Interviewer: The target is an mRNA interferase from Actinomycetes: MSQSRLAPWQVWLVDFGNPVGHEEGGVRPAVVVGSTAHCRFPIGMAIVVPLTSRDRGLEHHVRIDSPASGLARPSWARTEDLTAVSTERFRRQQPLGTASSDEIARLSEWLREMVAFTP

The starting antibody Fv, numbered sequentially along each chain, is: VH: QVQLVESGGGVVRPGRSLRLSCAASGFTFSKSKMNWVRQAPGKGLEWVAYIESSGNTKYYRDSVKGRFTISRDDSKNTLYLQMNSLRTEDTAVYYCARILDIKDDDGNYSWVIAVWGLGTTVTVSS VL: DIVMTQSPLSLSVTPGEPASISCRSSQSLVDGFGHIDLDWYLQKPGHSPQLLIYLASRRFSGVPDRFSGSGSGTEYTLKISRVEAEDVGVYYCMQGLQYPYTFGQGTKLEIK

Folding the sequences together gives this model.
Amino acid sequence: MSQSRLAPWQVWLVDFGNPVGHEEGGVRPAVVVGSTAHCRFPIGMAIVVPLTSRDRGLEHHVRIDSPASGLARPSWARTEDLTAVSTERFRRQQPLGTASSDEIARLSEWLREMVAFTP
Amino acid sequence: QVQLVESGGGVVRPGRSLRLSCAASGFTFSKSKMNWVRQAPGKGLEWVAYIESSGNTKYYRDSVKGRFTISRDDSKNTLYLQMNSLRTEDTAVYYCARILDIKDDDGNYSWVIAVWGLGTTVTVSS
Amino acid sequence: DIVMTQSPLSLSVTPGEPASISCRSSQSLVDGFGHIDLDWYLQKPGHSPQLLIYLASRRFSGVPDRFSGSGSGTEYTLKISRVEAEDVGVYYCMQGLQYPYTFGQGTKLEIK
């Protein structure tokens, strides 16, 4: 059974493995934040932001809790932990869901702050 | 003290409309996720509709989609269910219900439907 | 939709004796963080539902410790170690993994 086609803002279950330092490890949901173009590259990679079910009270930890996301509990996307992973780390054949438009807007806002772009 | 009190139920003929209200007190209503859950006579519980704290996201069970509208007025601490084109199978007690964000001993949050109103009875006449 | 199936649908218990109610789901209720999204409710006669157990095994505030929940995967159990007269009512399991949230058919508990 092949995996569902990768697209931006999908929520996938991802195995991040053993963490180093302050990384989030283990199996957890993550939001795809790679562009449509990146998602379509035939390289087997996804750019993601991992989720946590713990609220640290940080504004750049974006709350993801819409029904469309497929999450069963309040979750926070740690935008500072944006990373690339192999799609072989995905633990399902389909995404759990997709972030809502309001969640996408807040994710986009904070991701712009986490990535160095030329003014 | 946390309270949810429903009103607006009654007996109506098929095809008519009713608007249910749920008055909330004792908590910050504007930050709460809310549900309607119903129970037909002699039957079990059935989830009906959901509204996000912002009011921007709403979700409905398929059998009421297009006929029912959930809404909220945060200035009045009131949840609403507008029920149009009522059918006999909509006959039920309707409960207003609040989702709590519960933090466990490990610091993880979960959603729990923990606060229920008293219910209001809707009878679609036969 | 996730189908929740309870058994038995009716149960008569002598006061002081244990009771056990089963709930089966049509798919695993384990979420992406490894938690089980299964809740138990009691609806006493003439009352609205009240939460007893959440996350399969955690007692909600104010619930007596004679109530316990267990299970994993697709099979879950609510146990009452010693049934009291106030425990009469209909018990429901509910899955909170995905919308639409769905309930079991209910188990009516009565005192012999």

Designer: All structures and binding effects here come from computed predictions, not measurements.

Interviewer: True or false: the heavy Y109V variant is predicted to bind less tightly than the starting design.

Designer: False; it is predicted to bind far more tightly, and becomes the current lead. The starting design has no reliable placement on the target. Valine, in CDR-H3, rests against target P74 and W76, while its backbone hydrogen-bonds to target R73 and the backbone of S53. The smaller side chain may let the loop settle where tyrosine cannot.

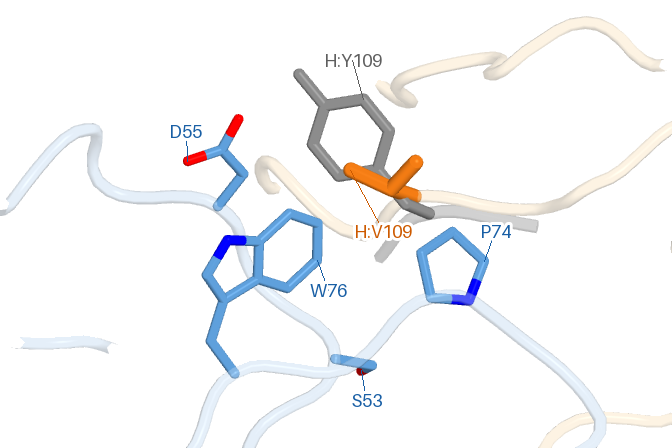
Heavy Y109V beside target S53, D55, P74 and W76, with the old side chain gray, the new one orange and target residues blue. In every panel, a dashed line is a polar contact in that particular model; a bond that most other predictions lack is treated as absent in the text.

Interviewer: Gain, loss or no change from heavy W111S?

Designer: A predicted loss, so tryptophan stays. Its rings lie against target D65, A72, R73 and P74, whereas serine reaches only P74. Light D31 also loses its salt bridge to target R73, and like charges come close elsewhere. This CDR-H3 position seems to need a broad side chain.

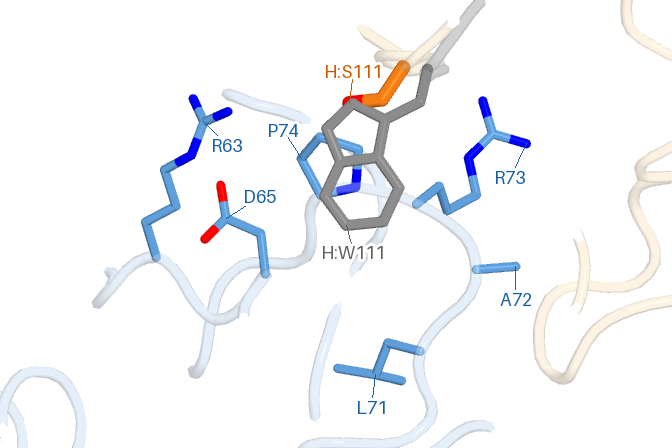
Heavy W111S with target D65, A72, R73 and P74.

Interviewer: True or false: heavy K33A strengthens predicted binding.

Designer: False; modelled binding gets far weaker, and the current lead stands. This CDR-H1 lysine touches target D65 and forms a salt bridge with it. Alanine lacks both reach and charge, which may be why the variant has no dependable pose.

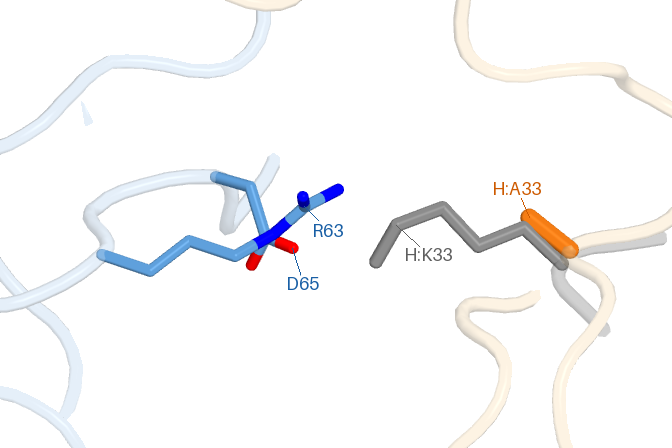
Heavy K33A, laid onto the earlier design's pose, with target R63 and D65.

Interviewer: True or false: heavy D101E is expected to bind less tightly than the current lead.

Designer: False; it is expected to bind more tightly, and is carried forward. Both acids form a salt bridge from CDR-H3 to target R63, so the contacts alone don't explain the gain. Glutamate's extra carbon may allow a more comfortable geometry.

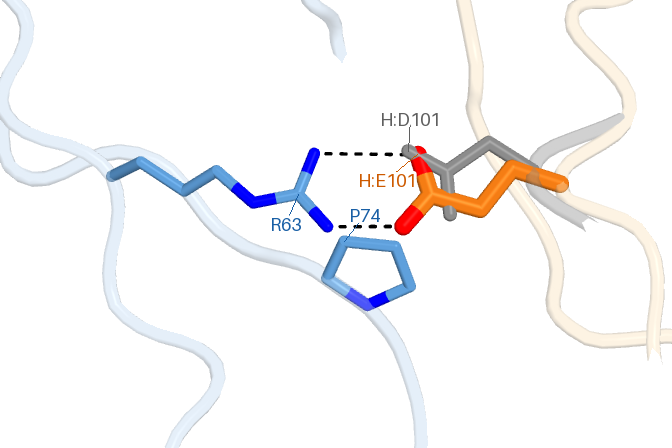
Heavy D101E with target R63 and P74.

Interviewer: Gain, loss or no change from heavy E101V?

Designer: A large predicted loss, so glutamate stays. Valine cannot form the salt bridge to target R63, and the complex can no longer be modelled with confidence. Taken with the aspartate result, this suggests that both charge and reach matter.

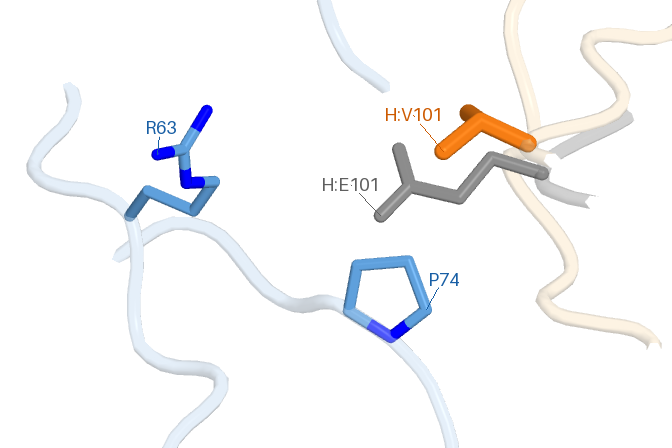
Heavy E101V with target R63 and P74.

Interviewer: True or false: heavy D106H strengthens modelled binding.

Designer: False; predicted binding is essentially unchanged, and aspartate remains. Either residue hydrogen-bonds to target R54 through its own backbone, which probably makes the side chain less important. A new hydrogen bond from heavy Y59 to the backbone of target P67 brings no evident benefit.

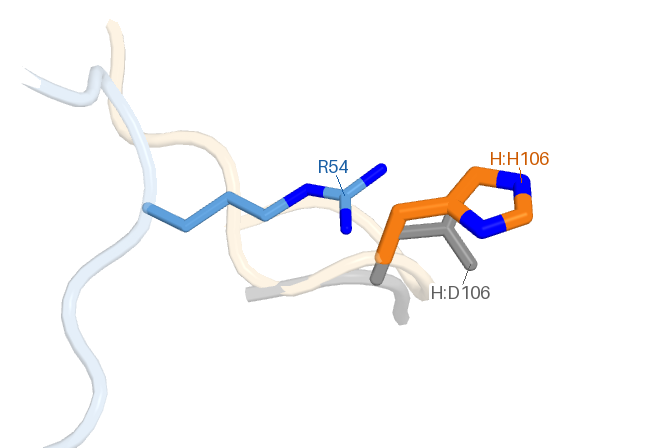
Heavy D106H with target R54.

Interviewer: True or false: heavy V109T is predicted to bind less tightly than the current lead.

Designer: True, its computed binding is weaker, so valine stays. Threonine keeps the contacts with target S53, R73, P74 and W76, but heavy K103 and G107 lose their hydrogen bonds to the backbone of target D55. Though similar to valine in shape, it puts a hydroxyl by a nonpolar patch, which may unsettle the loop.

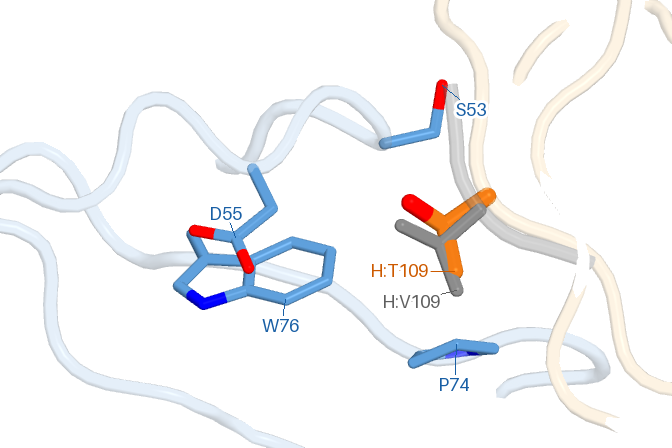
Heavy V109T with target S53, D55, P74 and W76.

Interviewer: Gain, loss or no change from heavy N108S together with light L97I?

Designer: No real change is predicted, and neither is kept. Heavy N108 hydrogen-bonds to target S53, while serine only grazes S53 and R54. Light 97 skims target A72 either way. That hydrogen bond looks dispensable, although the mutations could offset each other.

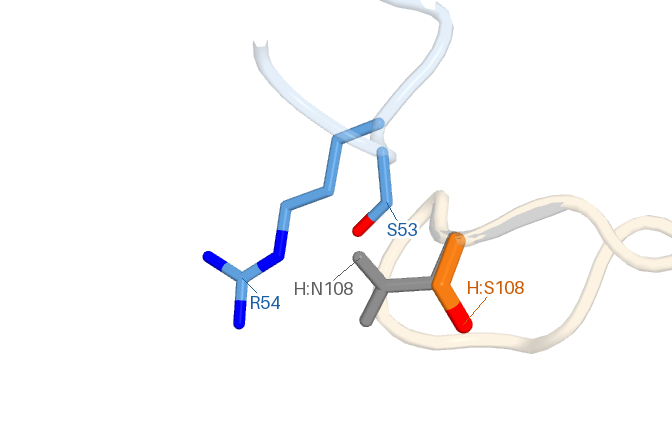
Heavy N108S with target S53 and R54.

Interviewer: True or false: light D31S with light G32Q strengthens predicted binding.

Designer: False; modelled binding gets far weaker, and both CDR-L1 mutations are dropped. Serine gives up the salt bridge to target R73, which also loses its hydrogen bond with heavy S110. Where glycine hardly meets the target, glutamine lies against target P29 and L96 and hydrogen-bonds to the backbones of G70 and A72. The losses around R73 may outweigh these additions, or the loop may need glycine's flexibility; the pair doesn't separate those explanations.

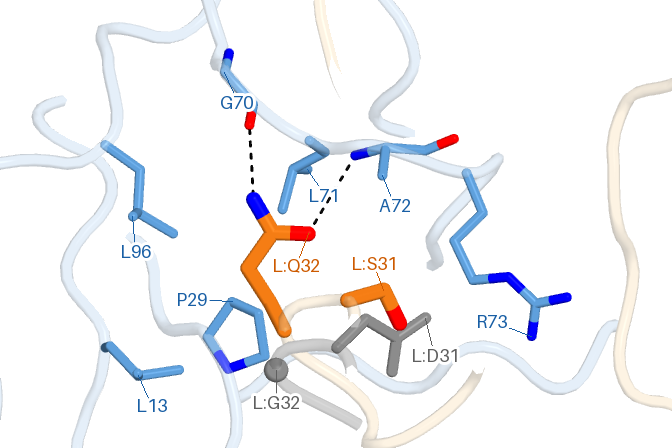
Light D31S and G32Q with target P29, G70, A72, R73 and L96.

Interviewer: True or false: the variant with heavy K33R and light H35Y is expected to bind less tightly than the current lead.

Designer: False; it is expected to bind more tightly, and both are carried forward. In the design it replaces, heavy K33 only brushes target D65. Arginine lies against D65, forms a salt bridge and hydrogen-bonds to its backbone, despite approaching the positive target R63. At light 35, tyrosine loses histidine's hydrogen bond to target S53 but still rests on target R73. The closer hold on D65 is a plausible cause, but neither mutation can be credited alone.

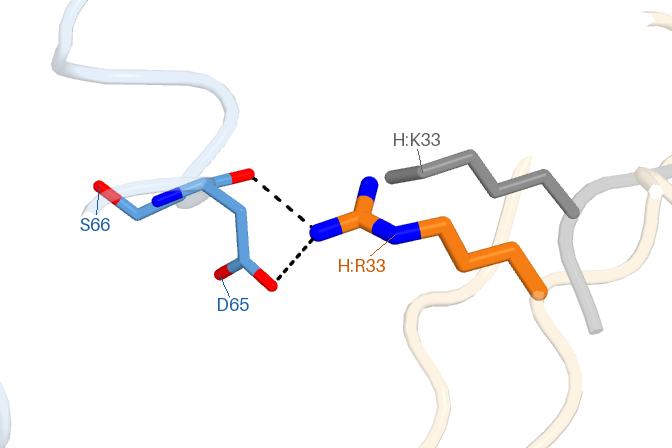
Heavy K33R with target D65 and S66.

Interviewer: Gain, loss or no change from heavy W111Y?

Designer: No appreciable change in predicted binding, so tryptophan remains. Tyrosine loses contact with target D65 but still covers A72, R73 and P74. Set beside serine's result, that suggests a large aromatic ring is enough.

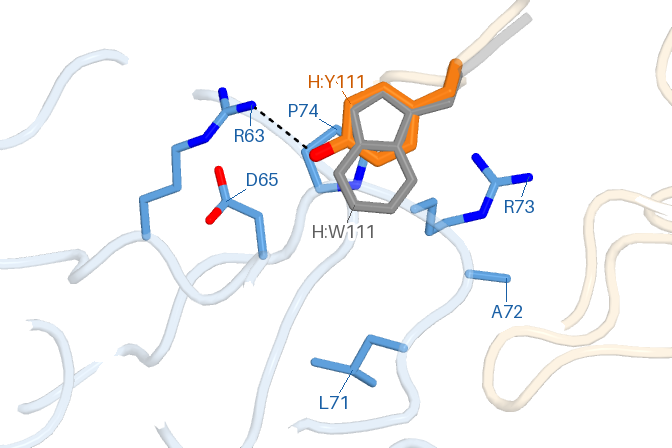
Heavy W111Y with target D65, A72, R73 and P74.

Interviewer: True or false: light Y35Q strengthens modelled binding.

Designer: False; predicted binding gets weaker, and tyrosine stays. Glutamine still touches target R73, but heavy R33 loses its packing and salt bridge with target D65. A ring against R73 may help hold both chains in register.

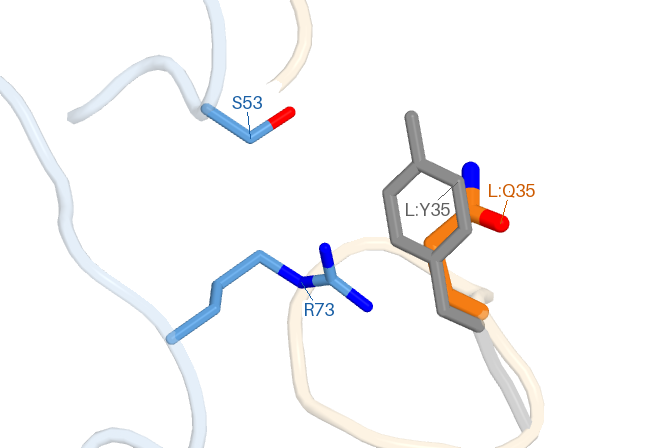
Light Y35Q with target S53 and R73.

Interviewer: True or false: light L97V is predicted to bind less tightly than the current lead.

Designer: False; computed binding is roughly equal, and leucine remains. Both side chains make only glancing contact with target A72, so this CDR-L3 position seems peripheral.

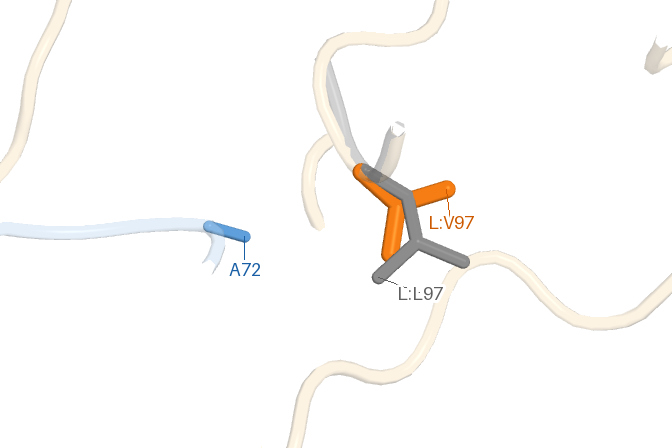
Light L97V with target A72.

Interviewer: Gain, loss or no change from light F33Y?

Designer: Essentially no change is predicted, so phenylalanine stays. Either ring reaches from CDR-L1 to nestle among target R28, P29, L51, T52, S53 and R73. Tyrosine trades packing against target S75 for a hydrogen bond, while heavy R33 stops packing against target D65. The shared ring probably does most of the work.

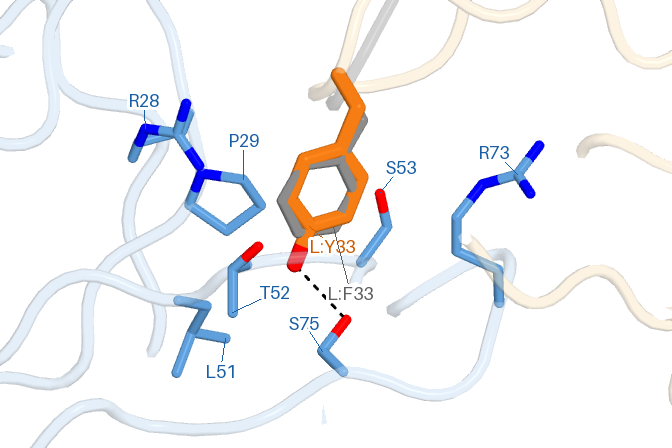
Light F33Y with target R28, P29, L51, T52, S53, R73 and S75.

Interviewer: True or false: light G96S strengthens predicted binding.

Designer: False; modelled binding is about the same, and the current lead stands. Glycine and serine both scarcely reach target A72. Heavy R33 loses its packing against target D65 but keeps the salt bridge, which may be the more important contact.

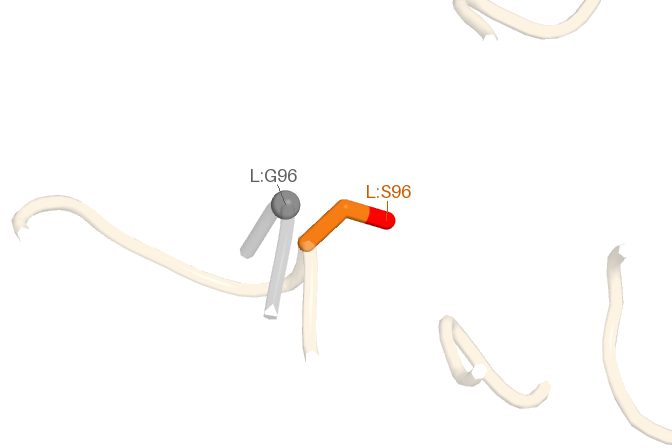
Light G96S, with no target residue close enough to be drawn.

Interviewer: Which variant ranks highest overall?

Designer: The one with heavy K33R, D101E and Y109V plus light H35Y. It has a confidently modelled interface and is predicted to bind far better than the start.

Its sequence is: VH: QVQLVESGGGVVRPGRSLRLSCAASGFTFSKSRMNWVRQAPGKGLEWVAYIESSGNTKYYRDSVKGRFTISRDDSKNTLYLQMNSLRTEDTAVYYCARILEIKDDDGNVSWVIAVWGLGTTVTVSS VL: DIVMTQSPLSLSVTPGEPASISCRSSQSLVDGFGYIDLDWYLQKPGHSPQLLIYLASRRFSGVPDRFSGSGSGTEYTLKISRVEAEDVGVYYCMQGLQYPYTFGQGTKLEIK

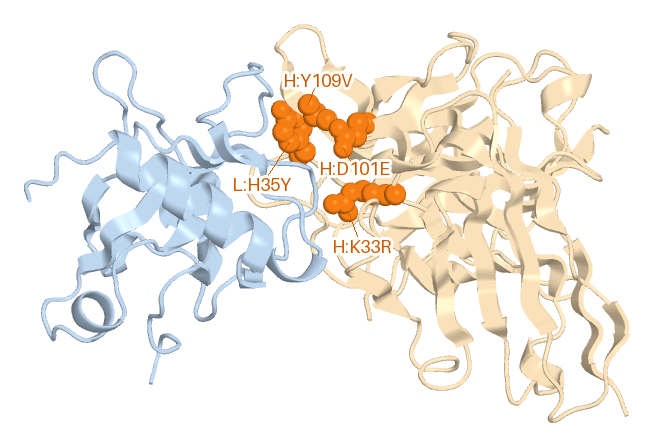
The whole final complex, with the target pale blue, the binder pale orange and side chains that differ from the start as orange spheres.

Interviewer: What does this target want from a binder?

Designer: The predictions favor a CDR-H3 that pairs its backbone with target S53 and D55, with a compact nonpolar residue at heavy 109 and a large aromatic at heavy 111, both against target P74. They also favor matched charges: an acid at heavy 101, preferably glutamate, for target R63, and a long basic side chain at heavy 33 for target D65. Around target R73, the best design places an acid at light 31 and aromatic rings at light 33 and 35. Arginine at heavy 33 and tyrosine at light 35 are favored over the starting residues as a pair.

The predictions argue against tyrosine or threonine at heavy 109, serine at heavy 111, small uncharged residues at heavy 33 or 101, glutamine at light 35, and light D31S combined with G32Q. The substitutions at heavy 106 and 108 and light 96 and 97 make little predicted difference.